# Reshaping an antibody's interface with an archaeal RNA-binding protein

The starting design is an antibody Fv that meets its target, an RNA-binding protein from a Candidatus Bathyarchaeota archaeon, mostly through VL. Every structure and outcome here is a model's prediction, and none has been tested in the lab.

Target: MRKTDRKSRGDLPTVRIGKRGITPSLIKEILKNLKKTGIVKVRILKTGFKDHTAEEIAMNIAEATDSNVTKMIGHTFTLRKAKR

Starting design: VH: QVQLKQSGPGLVQPGGSLSITCTVSGFSLPRPDSHWVRQSPGKGLEWLGVIYPSDNSHYNTPFTSRLSINKDNSKSQVFFKMNSLQSNDTAIYYCARLVKKGGAHRFYWGQGTLVTVSA VL: DIQMTQSPVILSVSPGERVSFSCRASQSINIVLHWYQQRTNGSPRLLIKYAFILQSGIPSRFSGSGSGTDFTLSINSVESEDIADYYCQQNYGTQYTFGAGTKLELK

Computed backbone of the complex, before any changes:
């Protein structure tokens, strides 16, 4: 049975990007959440910005995790597992 | 299967111009970025530029004054033009398409076009 | 510009041996580093994206690691079909930059 899920995004697992930026451990944590729930919320902390915009960071992470950015509000974006 | 076919090899005199057409066939790719890369013994692989689905282009800085990348979506073609070639522009020129939709990070490469700038 | 330095220039190994390729960036590029294989007379083929993510269709003997400035591509048991040139490439900034390549050959 296909489930149409519109869960509150405040209840989603949240992964934070700090001063170390996009690291292997960050990507692995995002992949783990995407495998488990199909969706993950990512928050970019103030120290997580360097030479990139929130959009550039989101696109790099989406490409690395084979996912899509489905929502972006301020310093927070949501990734959904890409359908295959 | 997606294939990129490039127009044939070129012999260019110093100061001359280079034009390469890259034609895509097979299943249509969703919104690809179209890149150009060249390869020479002296410099290895060198990125030249990209044209996006929006028709905006971005060129590697040393080439901005002499490089033009355009496309014709109705013919599934991408066009590469470079002016003022010199002997150090001798290389194999590749078109490549990057598909990022659906979580894929896939480059599809053309067969390459050998360009020789005669001394 | 971000410079990519690959070493060594040539790796000579016997079939079945483990081999590692080194790539160093002149400044941190996080994990925005990709590995390509190019066989003689072939076009470059993406092996690993984002430092460690193996691409579909690539044998599991290939792996990647690293972040920041130092990156490694490994083949845990070299096969004859792995004879090729190997390139690292970054697009952390707006420019794409390749390393000069490492040639893998059999003894």
């Amino acid at each position: 049975m296909r489930k149409t899920d519109r869960k509150s995004r405040g209840d989603l697992p949240t992964v934070r990007i700090g001063k170390r930026g996009i690291t292997p451990s960050l990507i692995k944590e995002i992949l783990k959440n995407l495998k488990k729930t199909g969706i993950v919320k990512v928050r970019i902390l103030k120290t997580g910005f360097k030479d990139h915009t929130a959009e550039e960071i989101a696109m790099n992470i989406a490409e690395a995790t084979d996912s899509n950015v489905t929502k972006m509000i301020g310093h927070t974006f949501t990734l959904r597992k890409a359908k295959r | 299967q997606v294939q990129l076919k490039q127009s044939g090899p070129g012999l260019v005199q110093p100061g001359g111009s280079l034009s390469i057409t890259c034609t895509v066939s097979g299943f249509s790719l969703p919104r690809p970025d179209s890149h150009w890369v060249r390869q020479s013994p002296g410099k290895g692989l060198e990125w030249l530029g990209v044209i996006y689905p929006s028709d905006n282009s971005h060129y590697n800085t040393p080439f901005t004054s002499r490089l033009s990348i355009n496309k014709d979506n109705s013919k599934s073609q991408v066009f590469f033009k470079m002016n003022s070639l010199q002997s150090n522009d001798t290389a194999i020129y590749y078109c490549a398409r990057l598909v990022k939709k659906g979580g894929a990070h896939r480059f599809y490469w053309g067969q390459g076009t050998l360009v020789t700038v005669s001394a | 510009d971000i410079q990519m330095t690959q070493s060594p220039v040539i790796l000579s190994v016997s079939p079945g041996e483990r081999v590692s390729f080194s790539c160093r960036a002149s400044q941190s590029i996080n994990i925005v580093l990709h590995w390509y294989q190019q066989r003689t007379n072939g076009s470059p083929r993406l092996l690993i994206k984002y430092a460690f993510i193996l691409q579909s269709g690539i044998p599991s003997r290939f792996s990647g690691s690293g972040s920041g400035t130092d990156f490694t591509l490994s083949i845990n048991s070299v096969e004859s079909e792995d004879i090729a040139d190997y390139y690292c490439q970054q697009n952390y900034g707006t420019q794409y930059t390749f390393g000069a390549g490492t040639k893998l050959e059999l003894k």

Residues are numbered sequentially along each chain, without an antibody numbering scheme. VL's CDR-L1 lies against the target's Ile22 to Ile27, and CDR-L2 spans helical surfaces around the target's Ile27 and Glu63. CDR-L3 reaches the target's His52 loop, while VH contributes a salt bridge from CDR-H3 to the target's Glu63.

Each candidate is compared with the parent sequence, the best design up to that point.

## 1. VH G102P and VL I53N

Q: VH Gly102 in CDR-H3 grazes the target's Asn68, Ala82 and Arg84, and VL Ile53 in CDR-L2 grazes its Ile27 and Ala64. What do proline and asparagine do here?

A: Predicted binding is sharply reduced, and the parent sequence stays. The model cannot place the antibody with confidence. Proline may constrain the loop, or asparagine may suit its nonpolar neighbors poorly.

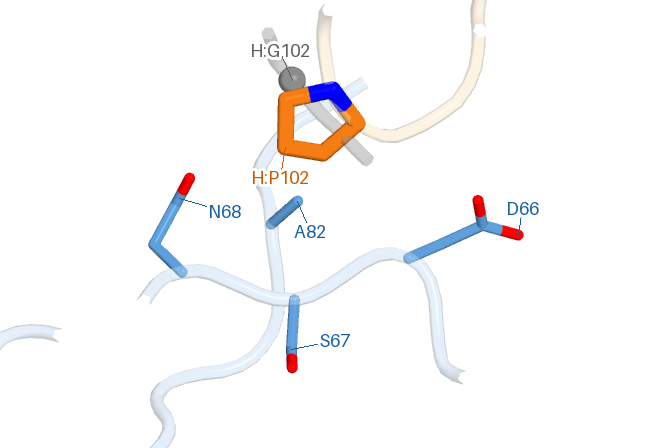
VH G102P near the target's Asp66, Ser67, Asn68 and Ala82, with old side chains in gray, new ones in orange and target residues in blue. In every panel, a dashed line is a polar contact in that particular model; some don't hold up in repeat predictions, and the text doesn't count them.

## 2. VL Y50N and F52Y

Q: In CDR-L2, Tyr50 rests on the target's Asn60, Glu63 and Ala64 and hydrogen-bonds to Glu63, while Phe52 covers the target's Pro24, Ile27 and Lys28. What if one loses its ring and the other gains a hydroxyl?

A: The pair is predicted to be very harmful and is dropped. No reliable pose emerges. Asparagine probably cannot cover the surface tyrosine does, though the added hydroxyl could also contribute.

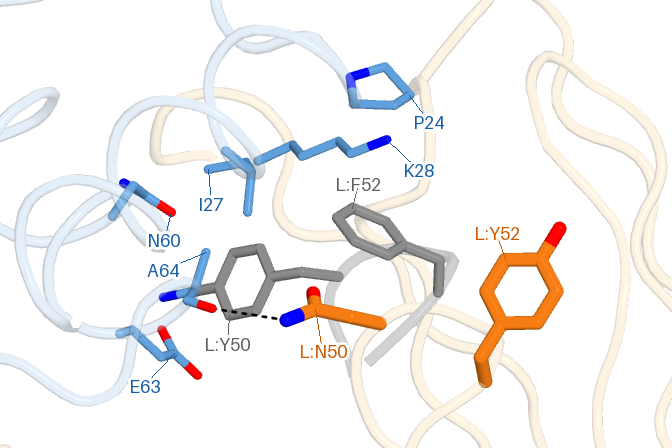
VL Y50N and F52Y with the target's Pro24, Ile27, Lys28, Asn60, Glu63 and Ala64.

## 3. VL Y92S

Q: Tyr92 in CDR-L3 leans on the target's His52 and makes a backbone hydrogen bond with it. How does serine compare?

A: This candidate is less likely to bind, by the model, and is set aside. Serine only brushes His52. VL Asn30 also loses its hydrogen bond, and VL Ile31 loses the target's Thr23 and Pro24, suggesting that the ring helps seat CDR-L1 too.

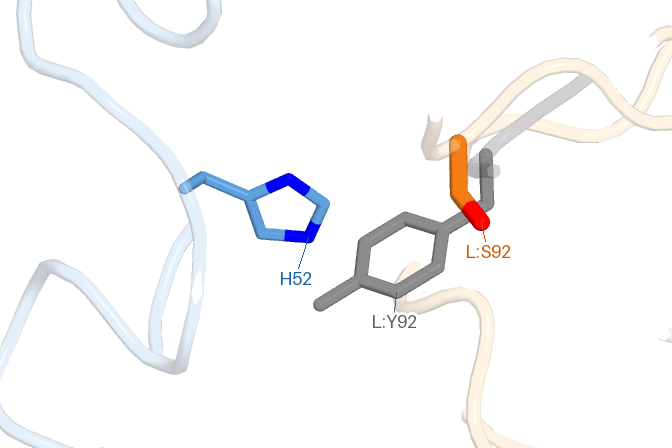
VL Y92S beside the target's His52.

## 4. VL Y50S

Q: Serine keeps a hydroxyl but has no ring. What happens when it alone replaces Tyr50 against the target's Asn60, Glu63 and Ala64?

A: The substitution is predicted to diminish binding greatly, so Tyr50 stays. The model finds no convincing complex. Serine is probably too short either to cover the helix or to reach Glu63.

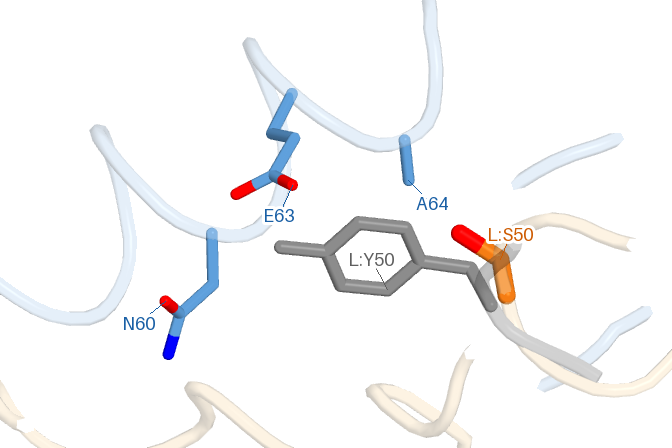
VL Y50S facing the target's Asn60, Glu63 and Ala64.

## 5. VH A104S and VL N30Q

Q: VH Ala104 in CDR-H3 skims the target's Asp66. VL Asn30 in CDR-L1 sits against the target's Ile22 and hydrogen-bonds to its backbone. What comes of adding a hydroxyl to one and lengthening the other?

A: Predicted binding is greatly improved, and this becomes the parent sequence. Ser104 still only skims Asp66, and Gln30 keeps the backbone bond. Elsewhere, VL Tyr92 gains a hydrogen bond to the target's Asp51. The loops may settle more comfortably, but the local contacts explain little, and neither substitution can be credited alone.

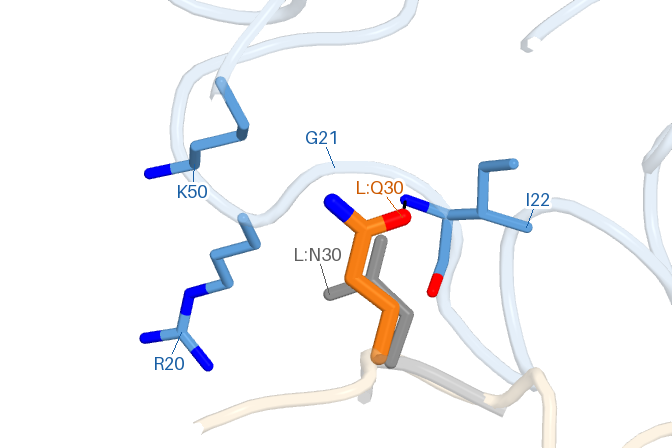
VL N30Q near the target's Arg20, Gly21, Ile22 and Lys50.

## 6. VL Q30F and K49Y

Q: Gln30 bonds to the backbone of the target's Ile22. Framework residue Lys49 bonds to the backbone of the target's Glu63 and forms a salt bridge with its Asp66. How do aromatic rings fare at both positions?

A: By the model, this candidate is far less likely to bind, and it is discarded. The pose shifts: Phe30 meets the target's Ile22, His52, Ile57 and Asn60, while Tyr49 hardly reaches its Ala64. VL Ile31 loses the target's Thr23, Pro24 and Ile27. The new packing apparently cannot repay the lost polar bonds and displaced loop.

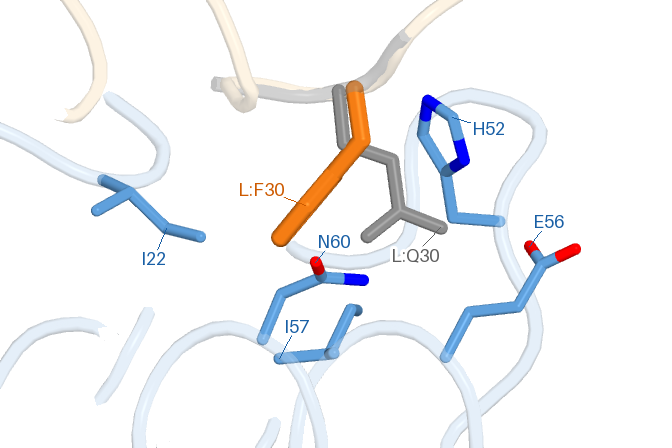
VL Q30F, with the old binder overlaid on the new pose, among the target's Ile22, His52, Glu56, Ile57 and Asn60.

## 7. VH K100H and VL F52M

Q: VH Lys100 in CDR-H3 lies against the target's Glu63 in a salt bridge, and VL Phe52 covers the target's Pro24, Ile27 and Lys28. What do histidine and methionine change?

A: Predicted binding is essentially unchanged, and the parent sequence is kept. His100 has no lasting target contact, while Met52 covers the same patch as phenylalanine. A flexible hydrophobic chain seems able to stand in for that ring.

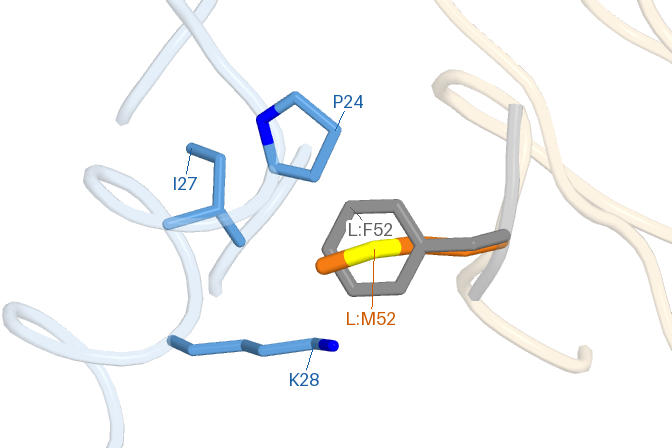
VL F52M against the target's Pro24, Ile27 and Lys28.

## 8. VH G103L and VL F52A

Q: VH Gly103 in CDR-H3 passes lightly over the target's Asp66, Ser67, Asn68 and Ala82, and VL Phe52 covers the target's Pro24 patch. What if the first grows and the second shrinks?

A: The combination is predicted to be very harmful and goes no further. Leu103 reaches the target's Arg84, but Ala52 makes no consistent contact, and VL Tyr92 loses its bond to the target's Asp51. Uncovering the patch is a plausible cause, as is crowding from leucine.

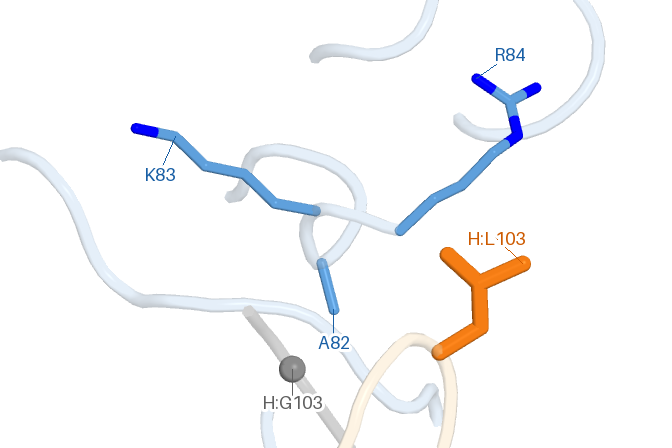
VH G103L, with the old binder overlaid on the new pose, near the target's Ala82, Lys83 and Arg84.

## 9. VL Y50Q and Y92T

Q: Tyr50 now hydrogen-bonds to the target's Asn60 as well as Glu63, and Tyr92 engages its Asp51 and His52. What follows from smaller polar residues at both sites?

A: Predicted binding is heavily reduced, so both tyrosines remain. The model settles on no trustworthy arrangement. Glutamine and threonine can form hydrogen bonds, but presumably lack the broad packing surface of a ring.

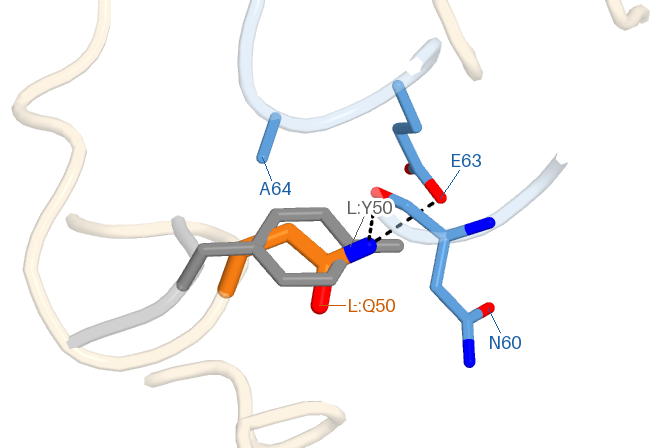
VL Y50Q facing the target's Asn60, Glu63 and Ala64.

## 10. VH K100L

Q: Lys100 pairs its positive charge with the target's Glu63. What does uncharged leucine do in its place?

A: It is predicted to be harmless but no better, and is not adopted. Leu100 has no persistent contact with the target. Together with the histidine result, this suggests the salt bridge adds little, perhaps because water competes for both charges.

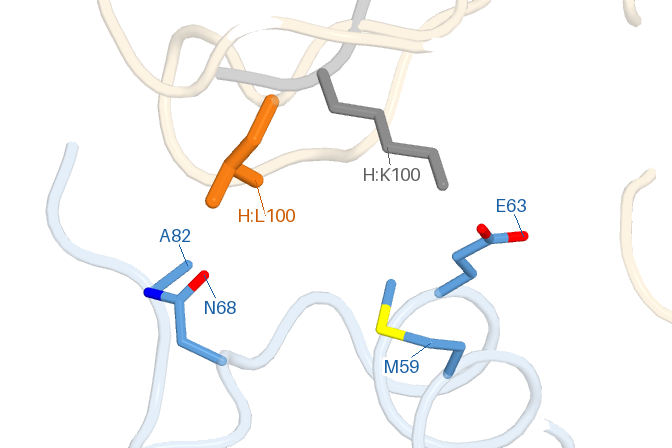
VH K100L near the target's Met59, Glu63, Asn68 and Ala82.

## 11. VL K49M and Y50T

Q: Lys49 and Tyr50 together engage the target's Asn60, Glu63, Ala64 and Asp66. How do methionine and threonine perform?

A: They are predicted to diminish binding severely, and the parent sequence stands. The antibody's placement becomes uncertain. Methionine cannot form the salt bridge, but every replacement of Tyr50 has ended this way, so the cost of losing Lys49 is unclear.

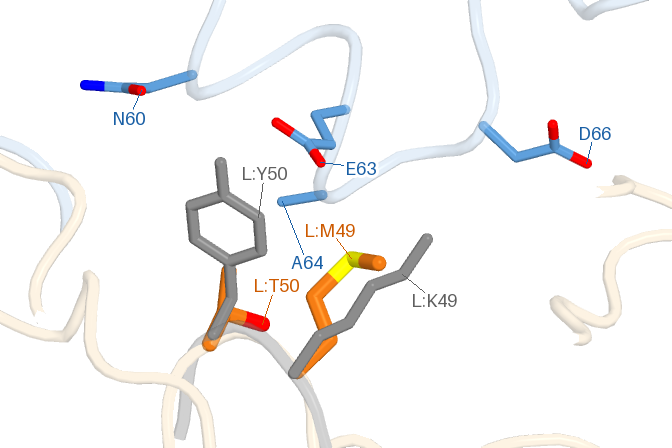
VL Y50T and K49M with the target's Asn60, Glu63, Ala64 and Asp66.

## 12. VH G103Q and VL Y92D

Q: VH Gly103 lightly touches the target around Asp66, and VL Tyr92 bonds with the target's Asp51 and His52. What is the effect of glutamine and aspartate?

A: The model rates this candidate less likely to bind, and it is left behind. Gln103 just grazes Asp66, and Asp92 keeps no stable contact. Aspartate removes the ring and brings a negative charge near Asp51, a likely mismatch, although glutamine may share the cost.

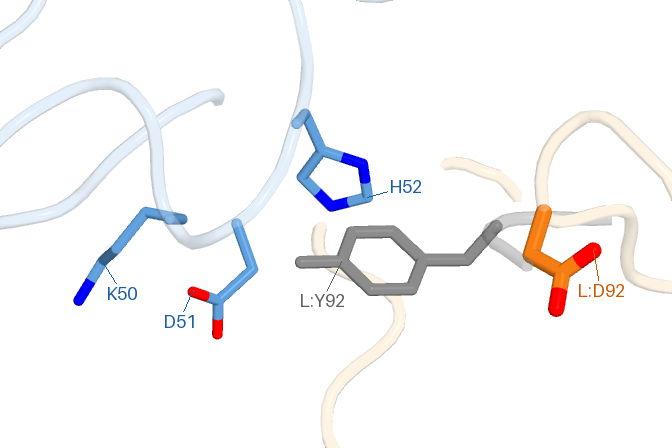
VL Y92D beside the target's Lys50, Asp51 and His52.

## 13. VH G102I

Q: Gly102 makes glancing contact with the target's Asn68, Ala82 and Lys83. What happens with a branched hydrophobic side chain there?

A: Predicted binding is about unchanged, so glycine stays. Ile102 merely brushes Ala82. This position seems to have room for bulk but little for isoleucine to grip.

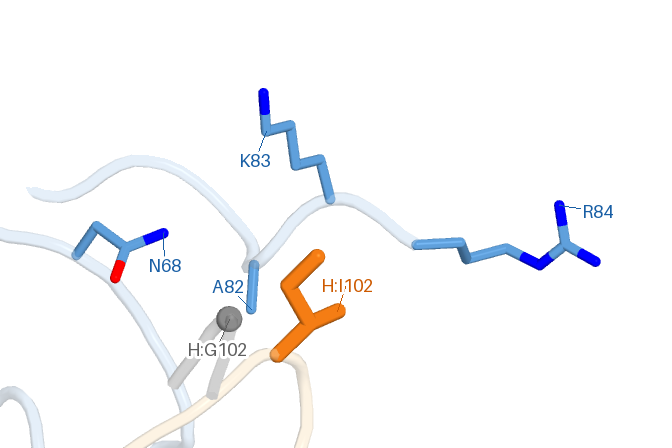
VH G102I near the target's Asn68, Ala82, Lys83 and Arg84.

## 14. VH H105F

Q: His105 in CDR-H3 rests against the target's Glu63. How does a larger, nonpolar ring compare?

A: The substitution is predicted to be helpful and enters the parent sequence. Phe105 rests on the same residue, so no new contact explains the gain. It may fit better against the carbon portion of the glutamate side chain.

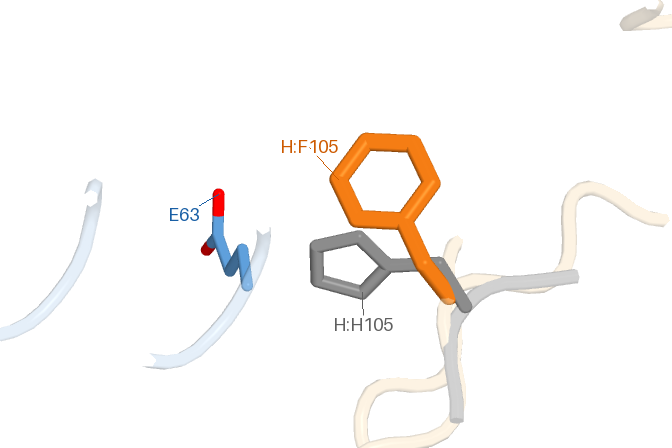
VH H105F against the target's Glu63.

## 15. VL V32F and I53L

Q: Val32 in CDR-L1 scarcely reaches the target's Asn60, and Ile53 in CDR-L2 only skims its Ile27, Leu31 and Ala64. What do phenylalanine and leucine make of these sites?

A: Together they are predicted to boost binding, and both carry forward. Phe32 contacts the target's Ile22, His52 and Asn60, while Leu53 nestles against its Ile27 and Ala64. VH Lys100 trades the target's Glu63 for a hydrogen bond to its Asn68, and VH Leu98 now meets Glu63. Filling loose spaces probably helps, though each substitution's share is unknown.

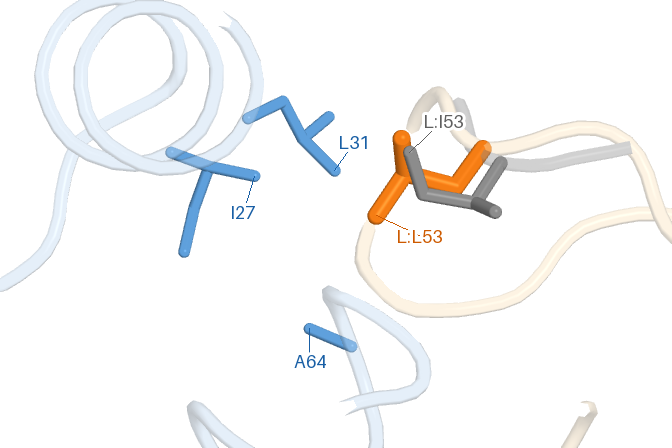
VL I53L beside the target's Ile27, Leu31 and Ala64.

## 16. VL F32W and Y92F

Q: Phe32 sits among the target's Ile22, His52 and Asn60. Tyr92 lies against the target's Asp51 and His52, hydrogen-bonding with both. What if the first ring grows and the second loses its hydroxyl?

A: Predicted binding is reduced, and the parent sequence is retained. Both rings keep their neighbors, but the bond to Asp51 disappears, and VL Ile31 loses the target's Ile27. The missing hydroxyl, crowding by tryptophan, or both could be responsible.

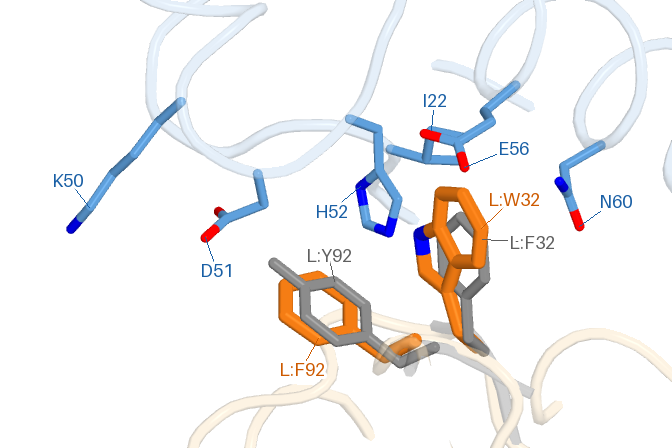
VL F32W and Y92F among the target's Ile22, Lys50, Asp51, His52, Glu56 and Asn60.

## 17. VL Y92T

Q: With Phe32 now also touching the target's His52, what happens when threonine alone replaces Tyr92 at the target's Asp51 and His52?

A: This is predicted to be very harmful, and tyrosine stays. Thr92 makes only faint contact with His52. VL Asn91 loses a hydrogen bond to the target's Asn60, and VH Leu98 loses the target's Glu63. As with serine, removing the ring appears to loosen the interface well beyond one site.

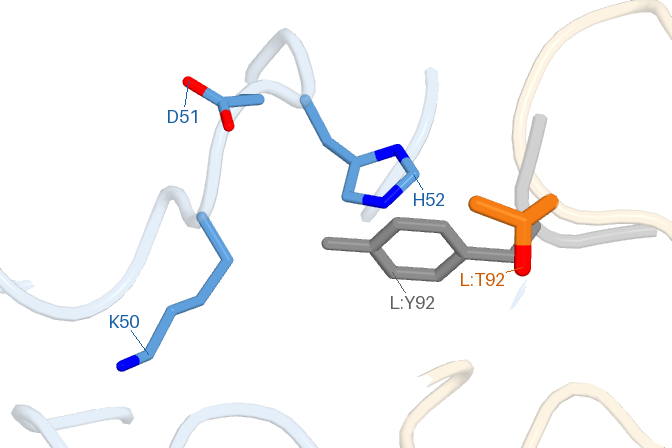
VL Y92T beside the target's Lys50, Asp51 and His52.

## What this target wants

The best design is candidate 15, which carries VH A104S and H105F with VL N30Q, V32F and I53L. Its predicted binding is greatly improved over the start, and the model is confident in its interface.

Final design: VH: QVQLKQSGPGLVQPGGSLSITCTVSGFSLPRPDSHWVRQSPGKGLEWLGVIYPSDNSHYNTPFTSRLSINKDNSKSQVFFKMNSLQSNDTAIYYCARLVKKGGSFRFYWGQGTLVTVSA VL: DIQMTQSPVILSVSPGERVSFSCRASQSIQIFLHWYQQRTNGSPRLLIKYAFLLQSGIPSRFSGSGSGTDFTLSINSVESEDIADYYCQQNYGTQYTFGAGTKLELK

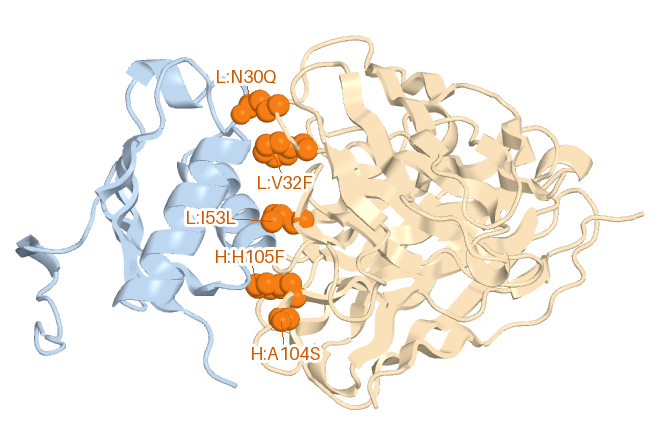
The final complex, with the target in pale blue, the binder in pale orange and side chains that differ from the start as orange spheres.

The predictions favor tyrosines at VL 50, against the target's Asn60, Glu63 and Ala64, and at VL 92, against its Asp51 and His52. Each combines a broad ring with hydrogen bonding, and every candidate replacing either fares worse.

Around them, the model favors close hydrophobic packing: VL Ile31 along the target's Ile22 to Ile27, phenylalanine or methionine at VL 52 over its Pro24 patch, and VH Phe105 against its Glu63. VL Phe32 and Leu53, tested together, fill loosely occupied sites. The best design also keeps an amide at VL 30 for the target's Ile22 backbone and VL Lys49 for its Asp66, though neither is tested alone.

VH 100 and 102 tolerate some change without predicted gain. The clearest thing to avoid is a small polar residue in place of either tyrosine. Paired substitutions also argue, less directly, against aromatics at VL 30 and 49, tryptophan at VL 32, alanine at VL 52, asparagine at VL 53, proline at VH 102 and added bulk at VH 103.